# A nanobody on a MerR-type helix-turn-helix domain

The target is the HTH merR-type domain-containing protein from Actinomadura, shown here as a sequence that may be only one domain of it. Domains of this family are best known for binding DNA.

Target sequence: MSQRDNDSQPPELLKTSEVARLLGVSRSTVLSWAYRGLLSYARTPSGQLRFHRQQVETIRAATTTPPVTPDEIEN

The binder is a nanobody of 121 residues, numbered sequentially along the chain shown.

Starting nanobody: QVQLQESGGGLVQAGGSLRLSCAASRSLSNIDIINWYRQPPGMQRELVATIFGNGGTDYADSVKGRFTISRDRARNTVYLQMNSLKPEDTGVYYCNAILWDRGLGDDVVYWGQGTQVTVSS

A model of the two together, with the target as the first chain:
């Protein structure tokens, strides 16, 4: 089990446009959530706005239908 | 590089009024967002008010009805009119801008240096 398995992971930090696409909302909606503190963010050294994939994925999951229960052992 | 210059802070008695200004070094577009934050003594910075490029506004509950954010497009300036000031409004007020950069195709966050507001009882 090497660290190399994580090299194919999606980027941890997302631009505003990527968040908008993942959540199916406008750029302005993403920014509105950021300044309201509903979506945490970071800044690059040059000031570019970045969002955490984990938080975005949590929001996406909360706005979709419940998943099929995973404890059903069906084969 | 964009610069934000705050002004209008000072010492005022409780119940008084102040108007803060945030002048931007370039034109502000309809997709840009300007915020005011404040940092009370010994506390974390908190959002106070927001103005969107389309003119919409939003406020923290603690300032609703007392503070008004507005924009003068000709002067590239955003104002925070603060009425009925209370000692708990004391703090450093910061202008914050989320500006679209066409060259980068990306949003860039800028902060002003802050202006002190002190409300005496």
């Amino acid at each position: 089990m090497s660290q190399r398995d994580n090299d194919s992971q999606p980027p941890e930090l997302l631009k505003t446009s990527e968040v908008a696409r993942l959540l199916g909302v406008s750029r302005s909606t993403v920014l509105s959530w950021a300044y309201r503190g509903l979506l945490s963010y970071a800044r690059t050294p040059s000031g570019q706005l970045r969002f955490h994939r984990q938080q975005v994925e949590t929001i996406r999951a909360a706005t979709t239908t419940p998943p099929v229960t995973p404890d059903e052992i069906e084969n | 590089q964009v610069q934000l210059q705050e002004s209008g802070g000072g010492l005022v008695q409780a119940g008084g009024s102040l108007r803060l200004s945030c002048a931007a070094s370039r034109s502000l577009s309809n997709i840009d967002i300007i915020n005011w934050y404040r940092q009370p003594p010994g506390m974390q910075r908190e959002l106070v008010a927001t103005i969107f490029g389309n003119g919409g506004t939003d406020y923290a509950d603690s300032v609703k009805g007392r503070f008004t954010i507005s924009r003068d497009r000709a002067r590239n300036t955003v104002y925070l009119q603060m009425n009925s000031l209370k000692p708990e409004d004391t703090g450093v007020y910061y202008c914050n801008a989320i500006l679209w950069d066409r060259g980068l195709g990306d949003d860039v966050v800028y902060w002003g240096q802050g202006t002190q507001v002190t409300v005496s009882s």

Nothing here is measured: structures and outcomes alike are computed, and whether any of these designs really binds is unknown. The current lead is the best design so far, and every trial is built on it and compared with it.

In the modelled complex, the starting nanobody covers a patch of the target made of helix, strand and loop, with several arginines in it. The target's Y35 is a hub: the binder's I33 and N35 (CDR1), L47 (framework), and T50 and F52 (CDR2) all rest against it. Beside it, D58 at the end of CDR2 forms a salt bridge with the target's R36. CDR3 supplies much of the rest. D107 hydrogen-bonds to T16, pairs with R27, touches L31 and shares a backbone-backbone hydrogen bond with L49. Next to it, D106 pairs with R50 and hydrogen-bonds to Q48, V108 lies on G47, and V109 lies on L49 and joins its backbone to that of G47.

## Trial 1: I33P + D58Y + L104I + D107E

I33P + D58Y + L104I + D107E comes out behind the starting design in the prediction. Before the change, the binder's I33 touches L31 and Y35 of the target, D58 pairs with R36, L104 rests on Q48, and D107 holds T16, R27, L31 and L49. With all four mutations the model settles on no trustworthy placement, so no new contacts can be read. The loss of the negative charge facing R36 may contribute, but four changes arrive together and none can be singled out. The starting design remains the current lead.

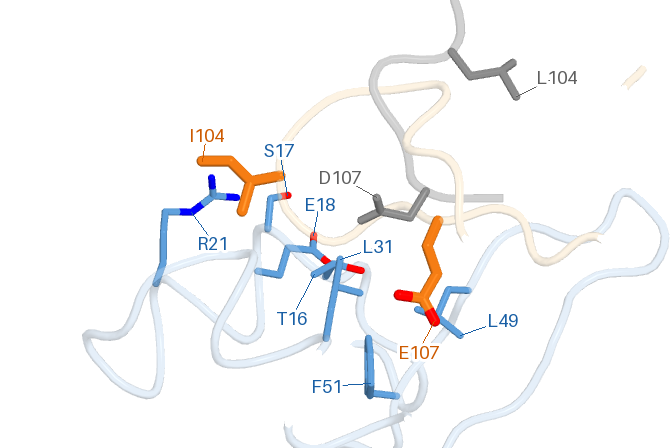
D107E and L104I in close-up, the variant laid onto the earlier design's pose, with the old side chains gray, the new ones orange and target residues including T16, L31 and L49 blue. These views use one predicted model apiece and draw its polar contacts as dashes; only those that persist from model to model count as bonds in the text.

## Trial 2: I33T + I98E + D106N + V109P

For I33T + I98E + D106N + V109P, the predicted effect is negative. In the current lead, I33 and I98 of the binder both lie against the target's L31, D106 pairs with R50 and bonds to Q48, and V109 covers L49 while its backbone meets that of G47. The variant's placement is too uncertain to show what replaces these contacts. One likely strain is I98E, which sets a charged side chain where a greasy one met a leucine. The blame still cannot be divided among the four, and the starting design stays in the lead.

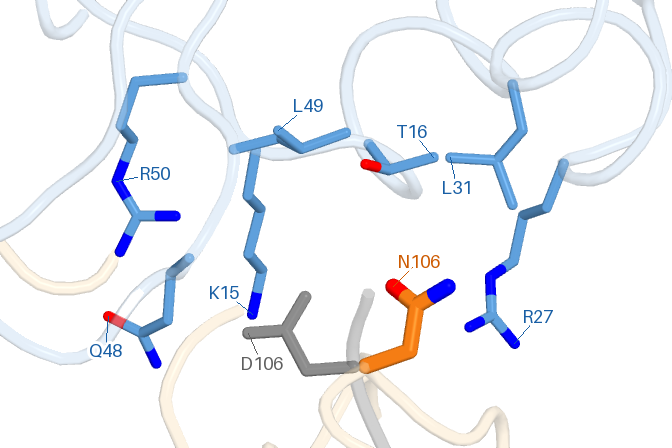
D106N in close-up, with target residues including Q48, R50 and R27 drawn.

## Trial 3: V108H

V108H, a single mutation in CDR3, ranks behind the current lead in the prediction. The binder's V108 is a compact, nonpolar residue lying against the target's G47. Histidine is larger and more polar, which probably suits this spot less well. The model gives no reliable pose for the variant, so where the ring would go is unknown. V108 is kept.

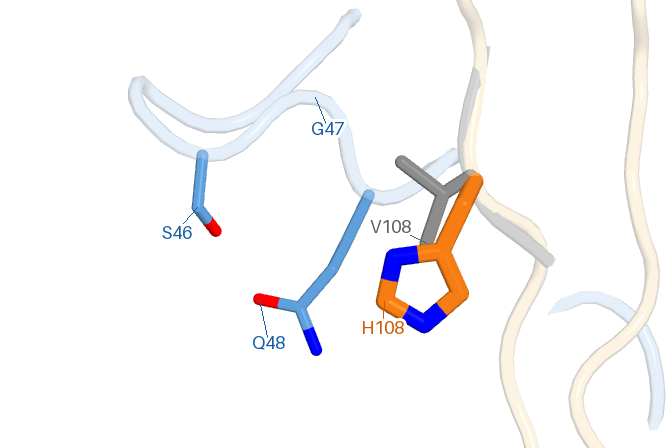
V108H in close-up, the variant laid onto the earlier design's pose, with target residues S46, G47 and Q48 drawn.

## Trial 4: T50L + L104N + D106Y + V108S

The predicted effect of T50L + L104N + D106Y + V108S is negative. The mutations touch two regions: T50 in CDR2 sits on the target's Y35, while L104, D106 and V108 in CDR3 line up over Q48, R50 and G47. D106Y takes away the acid that pairs with R50, a plausible part of the cost. Again the model cannot place the variant with confidence, and the separate contributions stay hidden. None of the four mutations is carried forward.

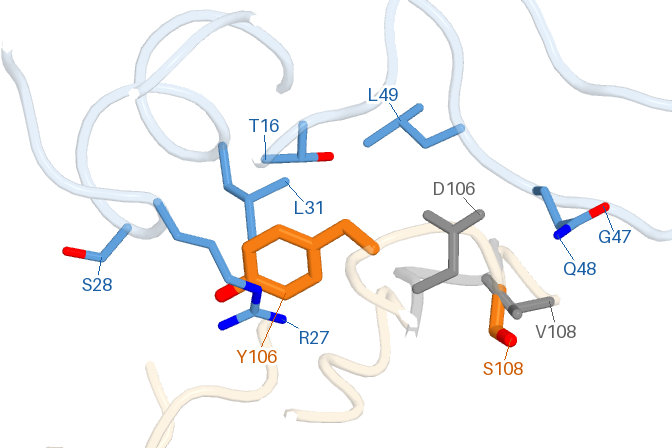
D106Y and V108S in close-up, the variant laid onto the earlier design's pose, with target residues including G47, Q48 and L49 drawn.

## Trial 5: G105D

G105D comes out ahead in the prediction, and by a wide margin. In the starting design, G105 of CDR3 has no steady contact with the target. As D105, the residue makes a hydrogen bond through its own backbone to the target's K15. Elsewhere, the binder's W100 gives up its contact with R27, evidently a tolerable loss. A polar side chain probably suits the surroundings of a lysine better than glycine, which has no side chain to offer. The current lead now carries G105D.

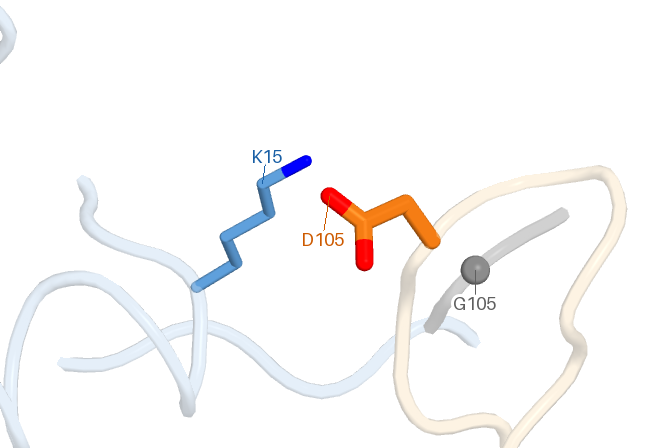
G105D in close-up, with the target's K15 drawn.

## Trial 6: V109A

V109A falls far behind the current lead in the prediction. In that lead, V109 of CDR3 lies against the target's R43 and L49, and its backbone bonds to both R43 and G47. A109 keeps only the backbone pairing with G47. The surroundings rearrange too: the binder's D32 gains a salt bridge with R27, and W100 touches R27 again, but I31 lets go of R27 and Y37 loses its hydrogen bond to the backbone of the target's Y35. Alanine is smaller than valine and likely covers too little of this surface. V109 stays.

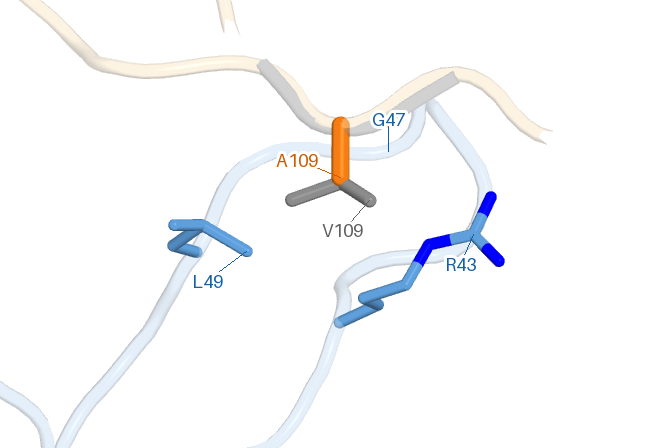
V109A in close-up, with target residues R43, G47 and L49 drawn.

## Trial 7: N96Q

With N96Q, the prediction places the variant behind the current lead. N96 sits at the start of CDR3 and has no steady contact with the target. Q96 does gain one, a side-chain hydrogen bond to the backbone of the target's S46, yet the whole binder takes up a different pose. Glutamine is longer than asparagine, and the extra length may be hard to fit without that movement. A new hydrogen bond, then, does not guarantee a better predicted interface. N96 is retained.

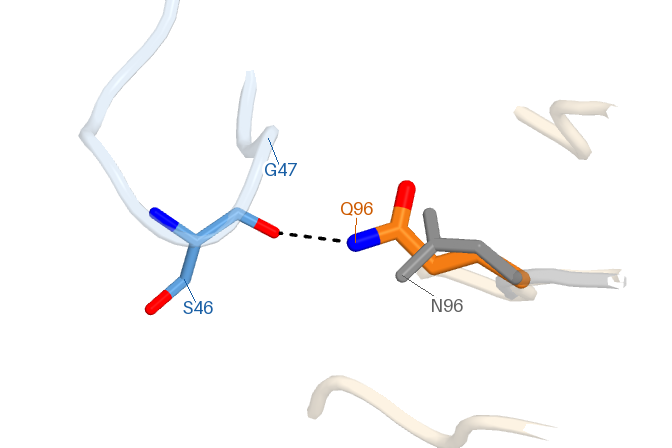
N96Q in close-up, the old binder laid onto the new pose, with target residues S46 and G47 drawn.

## Trial 8: D58R

D58R has a strongly negative predicted effect. The binder's D58, at the end of CDR2, forms a salt bridge with the target's R36. R58 puts a second positive charge close to that arginine, and the framework residue L47 also loses its contact with R36. Repulsion between like charges is the natural explanation. The lead keeps D58.

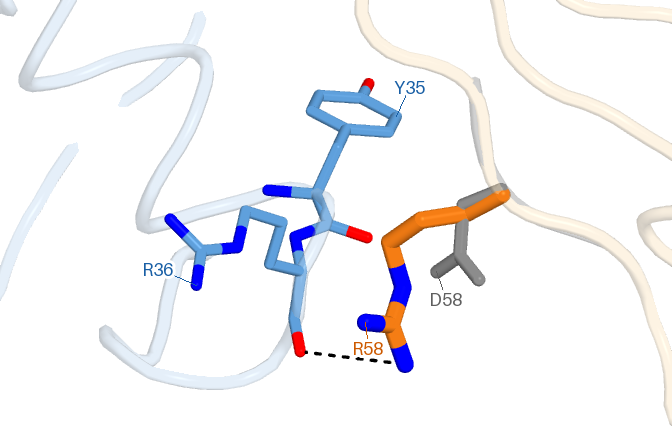
D58R in close-up, the old binder laid onto the new pose, with target residues Y35 and R36 drawn.

## Trial 9: T50N

T50N comes out behind in the prediction. T50 in CDR2 lies against the ring of the target's Y35, whereas N50 makes only slight contact with it, and the pose shifts. There are gains: the binder's D32 pairs with R27 and touches L31, and N35 hydrogen-bonds to Y35. Against them, I31 loses its hold on R27, and Y37 loses its bond to the backbone of Y35. Asparagine lacks threonine's methyl group, which may be what suits the aromatic ring. T50 remains in the lead.

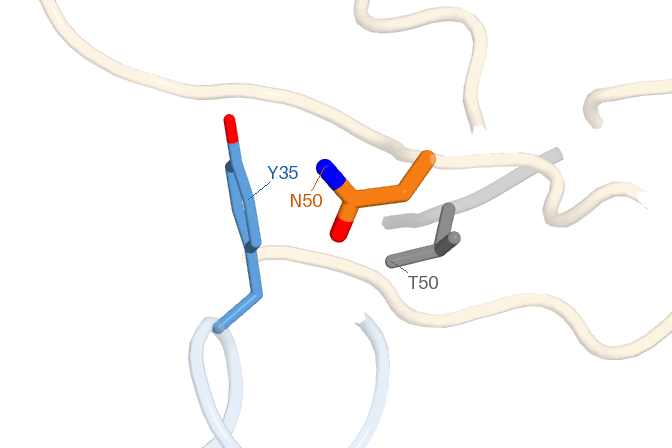
T50N in close-up, with the target's Y35 drawn.

## Trial 10: D107S

D107S drops far behind the current lead in the prediction. D107 is the most connected residue of CDR3, bonded to the target's T16, paired with R27, touching L31 and joined to L49 through its backbone. Serine is shorter and uncharged, so it cannot form the salt bridge with R27, a likely source of the loss. The variant's pose is not dependable enough to say which other contacts survive. D107 is kept.

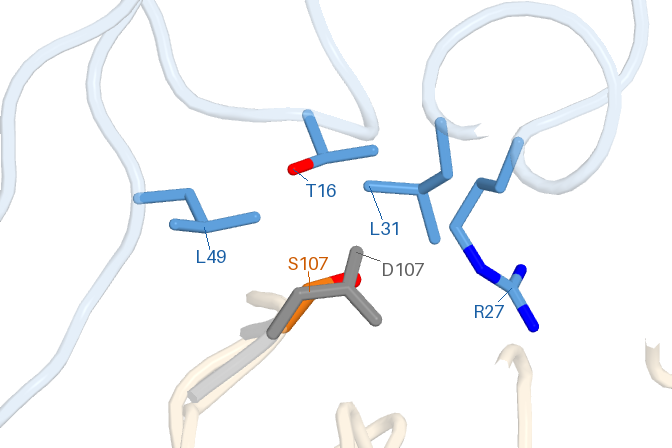
D107S in close-up, with target residues T16, R27, L31 and L49 drawn.

## Trial 11: I34M + G53S + D58N + D107L

The predicted effect of I34M + G53S + D58N + D107L is negative, and large. In the lead, I34 (CDR1) and G53 (CDR2) have no steady contact with the target, while D58 pairs with R36 and D107 with R27. Two acids that face arginines are replaced by uncharged residues, which probably matters, though the trial cannot apportion the loss. The model finds no clear placement for the variant. All four mutations are dropped.

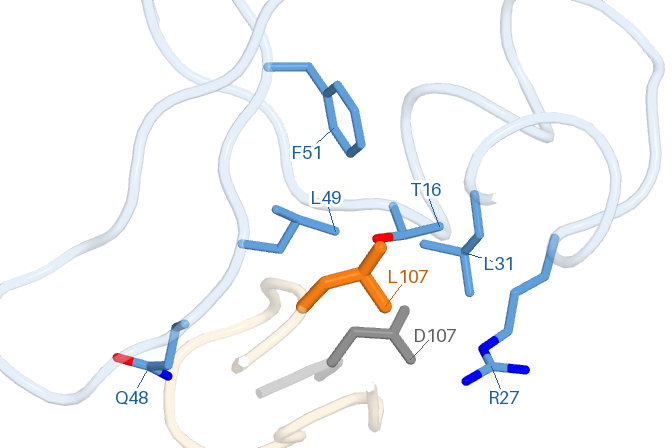
D107L in close-up, the variant laid onto the earlier design's pose, with target residues including T16, R27 and L31 drawn.

## Trial 12: F52L

F52L ranks ahead of the current lead in the prediction. F52 in CDR2 lies against the target's Y35, and L52 only grazes it. On contacts alone this looks like a loss, so they do not explain the gain. F52L joins G105D in the current lead.

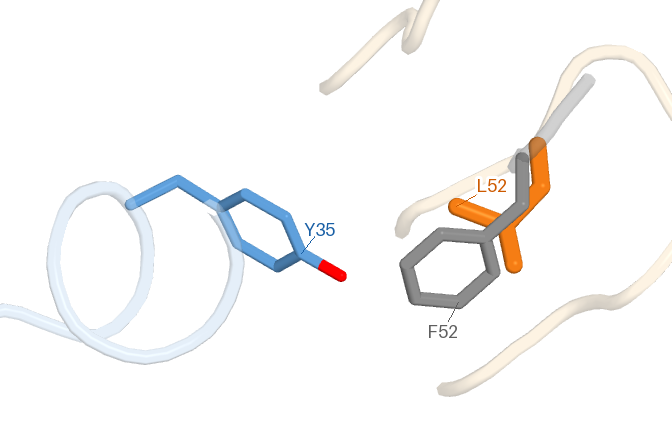
F52L in close-up, with the target's Y35 drawn.

## Trial 13: D107K

D107K ends up far behind in the prediction. In the current lead, D107 still bonds to the target's T16, pairs with R27 and touches both L31 and L49. Lysine reverses the charge, and a positive side chain near R27 should be repelled where the acid was attracted. No trustworthy pose emerges for the variant. The lead is unchanged.

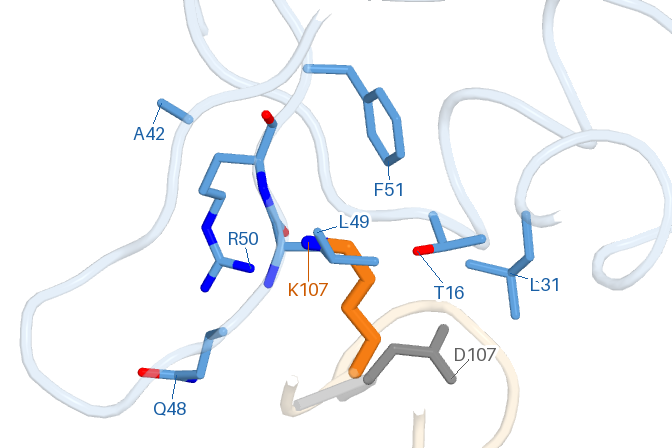
D107K in close-up, the variant laid onto the earlier design's pose, with target residues including T16, L31 and L49 drawn.

## Trial 14: D105Q

D105Q makes next to no difference in the prediction. In the current lead, D105 has both a backbone hydrogen bond and a salt bridge to the target's K15, and Q105 keeps only a faint contact with that lysine. The salt bridge therefore seems to add little on its own to the predicted interface, and a neutral polar side chain serves about as well. With no gain to carry forward, D105 stays.

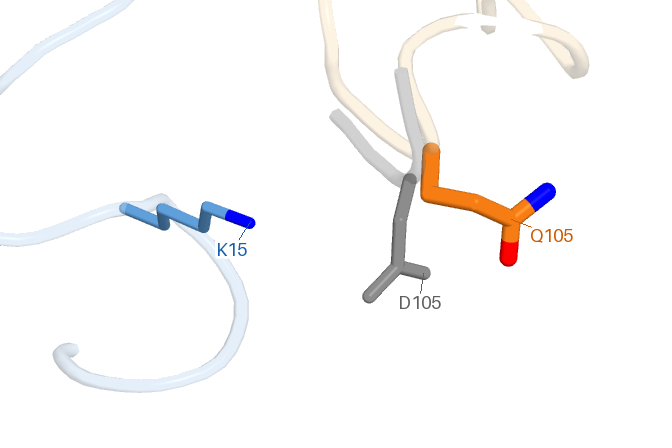
D105Q in close-up, with the target's K15 drawn.

## Trial 15: D107E

D107E, now on its own, has a strongly negative predicted effect. Glutamate keeps the negative charge but is longer than aspartate. E107 touches T16, Q48 and L49 of the target only lightly, and the salt bridge with R27 is gone. The pose shifts, and the binder's D58 loses R36 while I98 loses L31. The extra length probably does not fit here, so charge alone is not enough. The lead keeps D107.

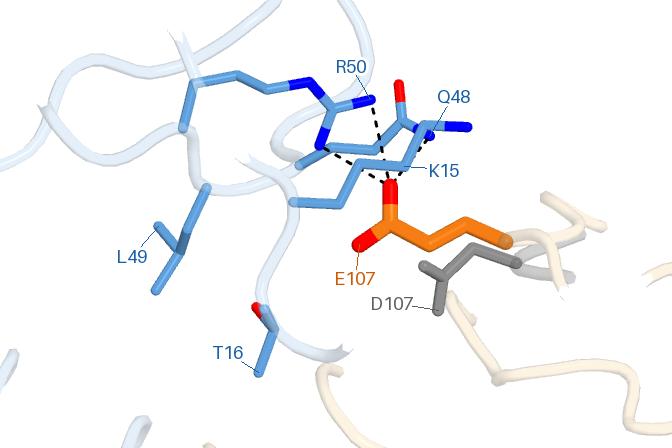
D107E in close-up, the old binder laid onto the new pose, with target residues including T16, Q48 and L49 drawn.

## Trial 16: D58P

D58P falls behind by a wide margin in the prediction. The binder's D58 is the partner of the target's R36, and proline, having no charge, cannot take over that salt bridge. This is the likeliest reason for the loss, though the variant's pose is too uncertain to inspect. D58 is retained.

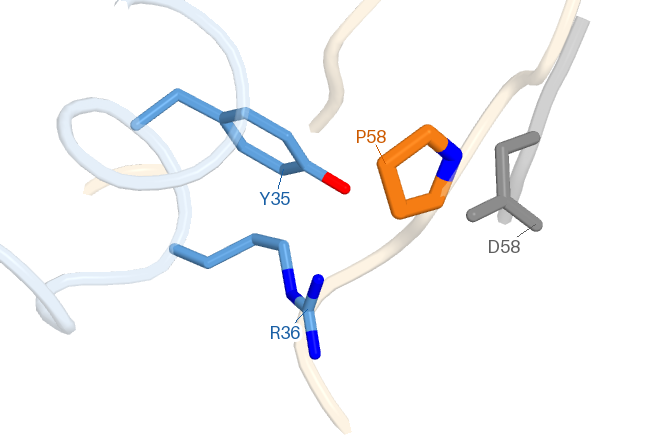
D58P in close-up, with target residues Y35 and R36 drawn.

## Trial 17: L99V + W100Y + L104T + D106N

L99V + W100Y + L104T + D106N comes out ahead in the prediction. All four mutations lie in CDR3. Residue 99 has no steady contact with the target before or after. W100 only brushes R27, while Y100 rests on it. L104 lies on Q48, whereas T104 makes a backbone hydrogen bond to K15. D106 pairs with R50 and bonds to Q48; N106 gives up the salt bridge but hydrogen-bonds to R50 and still touches Q48. D105 also gains a hydrogen bond to S17, while I31 loses its contact with R27. The added polar contacts may outweigh the lost salt bridge, but no single mutation can claim the gain. All four enter the current lead.

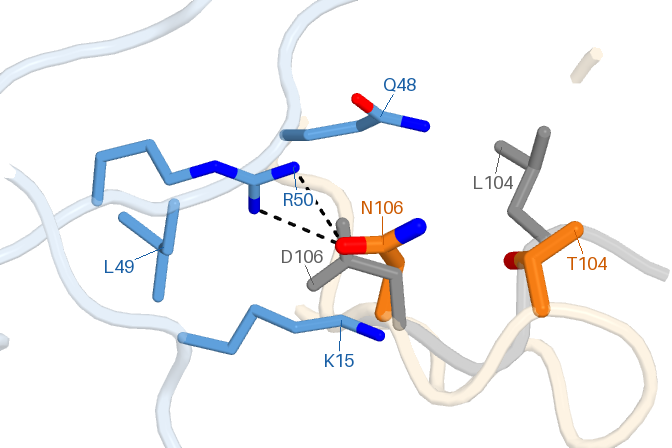
D106N and L104T in close-up, with target residues K15, Q48, L49 and R50 drawn.

## Trial 18: D105L

D105L has a negative predicted effect. In the current lead, D105 bonds to the target's K15 through its backbone, pairs with the same lysine through its charge, and hydrogen-bonds to S17. L105 is left with a faint contact to K15. Leucine's nonpolar side chain can neither pair with a lysine nor hydrogen-bond to a serine, which likely accounts for the loss. D105 stays.

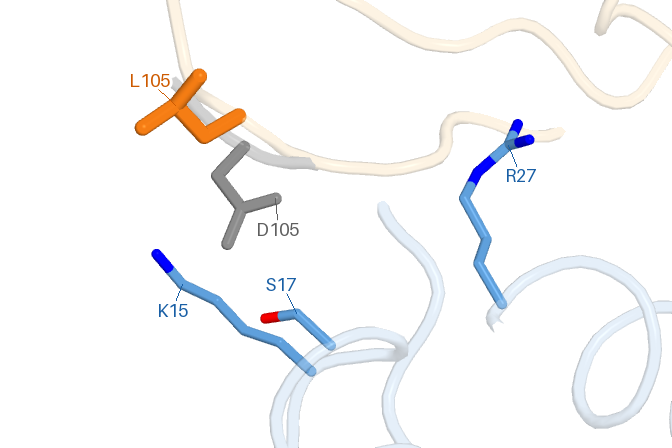
D105L in close-up, with target residues K15, S17 and R27 drawn.

## The best design

The overall best is the lead that emerges from trial 17. It carries F52L, L99V, W100Y, L104T, G105D and D106N, and it ranks far ahead of the starting design in the prediction, with a confidently modelled interface.

Final nanobody: QVQLQESGGGLVQAGGSLRLSCAASRSLSNIDIINWYRQPPGMQRELVATILGNGGTDYADSVKGRFTISRDRARNTVYLQMNSLKPEDTGVYYCNAIVYDRGTDNDVVYWGQGTQVTVSS

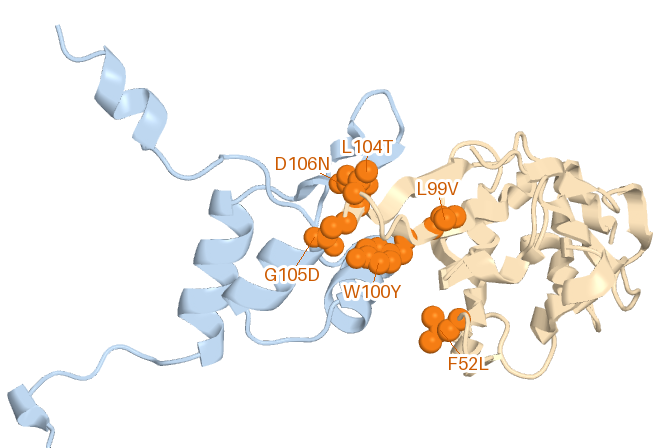
The whole final complex, with the target pale blue, the binder pale orange and the side chains that differ from the start shown as orange spheres.

## What this target wants from a binder

The predictions favor a binder that meets the target's arginines with well-placed acids. Position 107 is the strictest: it wants aspartate, facing R27 and T16. Serine, lysine and even glutamate each cost a great deal there, so both charge and length appear to matter. Position 58 also wants aspartate, opposite R36. Arginine and proline are both heavily penalized, and tyrosine and asparagine appear only in losing combinations.

Position 109 favors valine, large enough to cover R43 and L49; alanine is too small. Position 108 favors a compact nonpolar residue against G47, and histidine is best avoided. Around the target's Y35, threonine at position 50 does better than asparagine, while position 52 favors leucine over phenylalanine for reasons the contacts do not show.

Beside K15, position 105 favors a polar side chain. Aspartate and glutamine rank about equally, and glycine and leucine do worse, each judged in the lead of its time. Tyrosine at 100, threonine at 104 and asparagine at 106 succeed together, with valine at 99, so their separate values are open. Asparagine at 106 also appears in a losing combination, which makes its effect uncertain. I33 and I98 touch L31 and Y35 in the final model, but their replacements are tried only in groups, so keeping them is the cautious choice rather than a tested rule.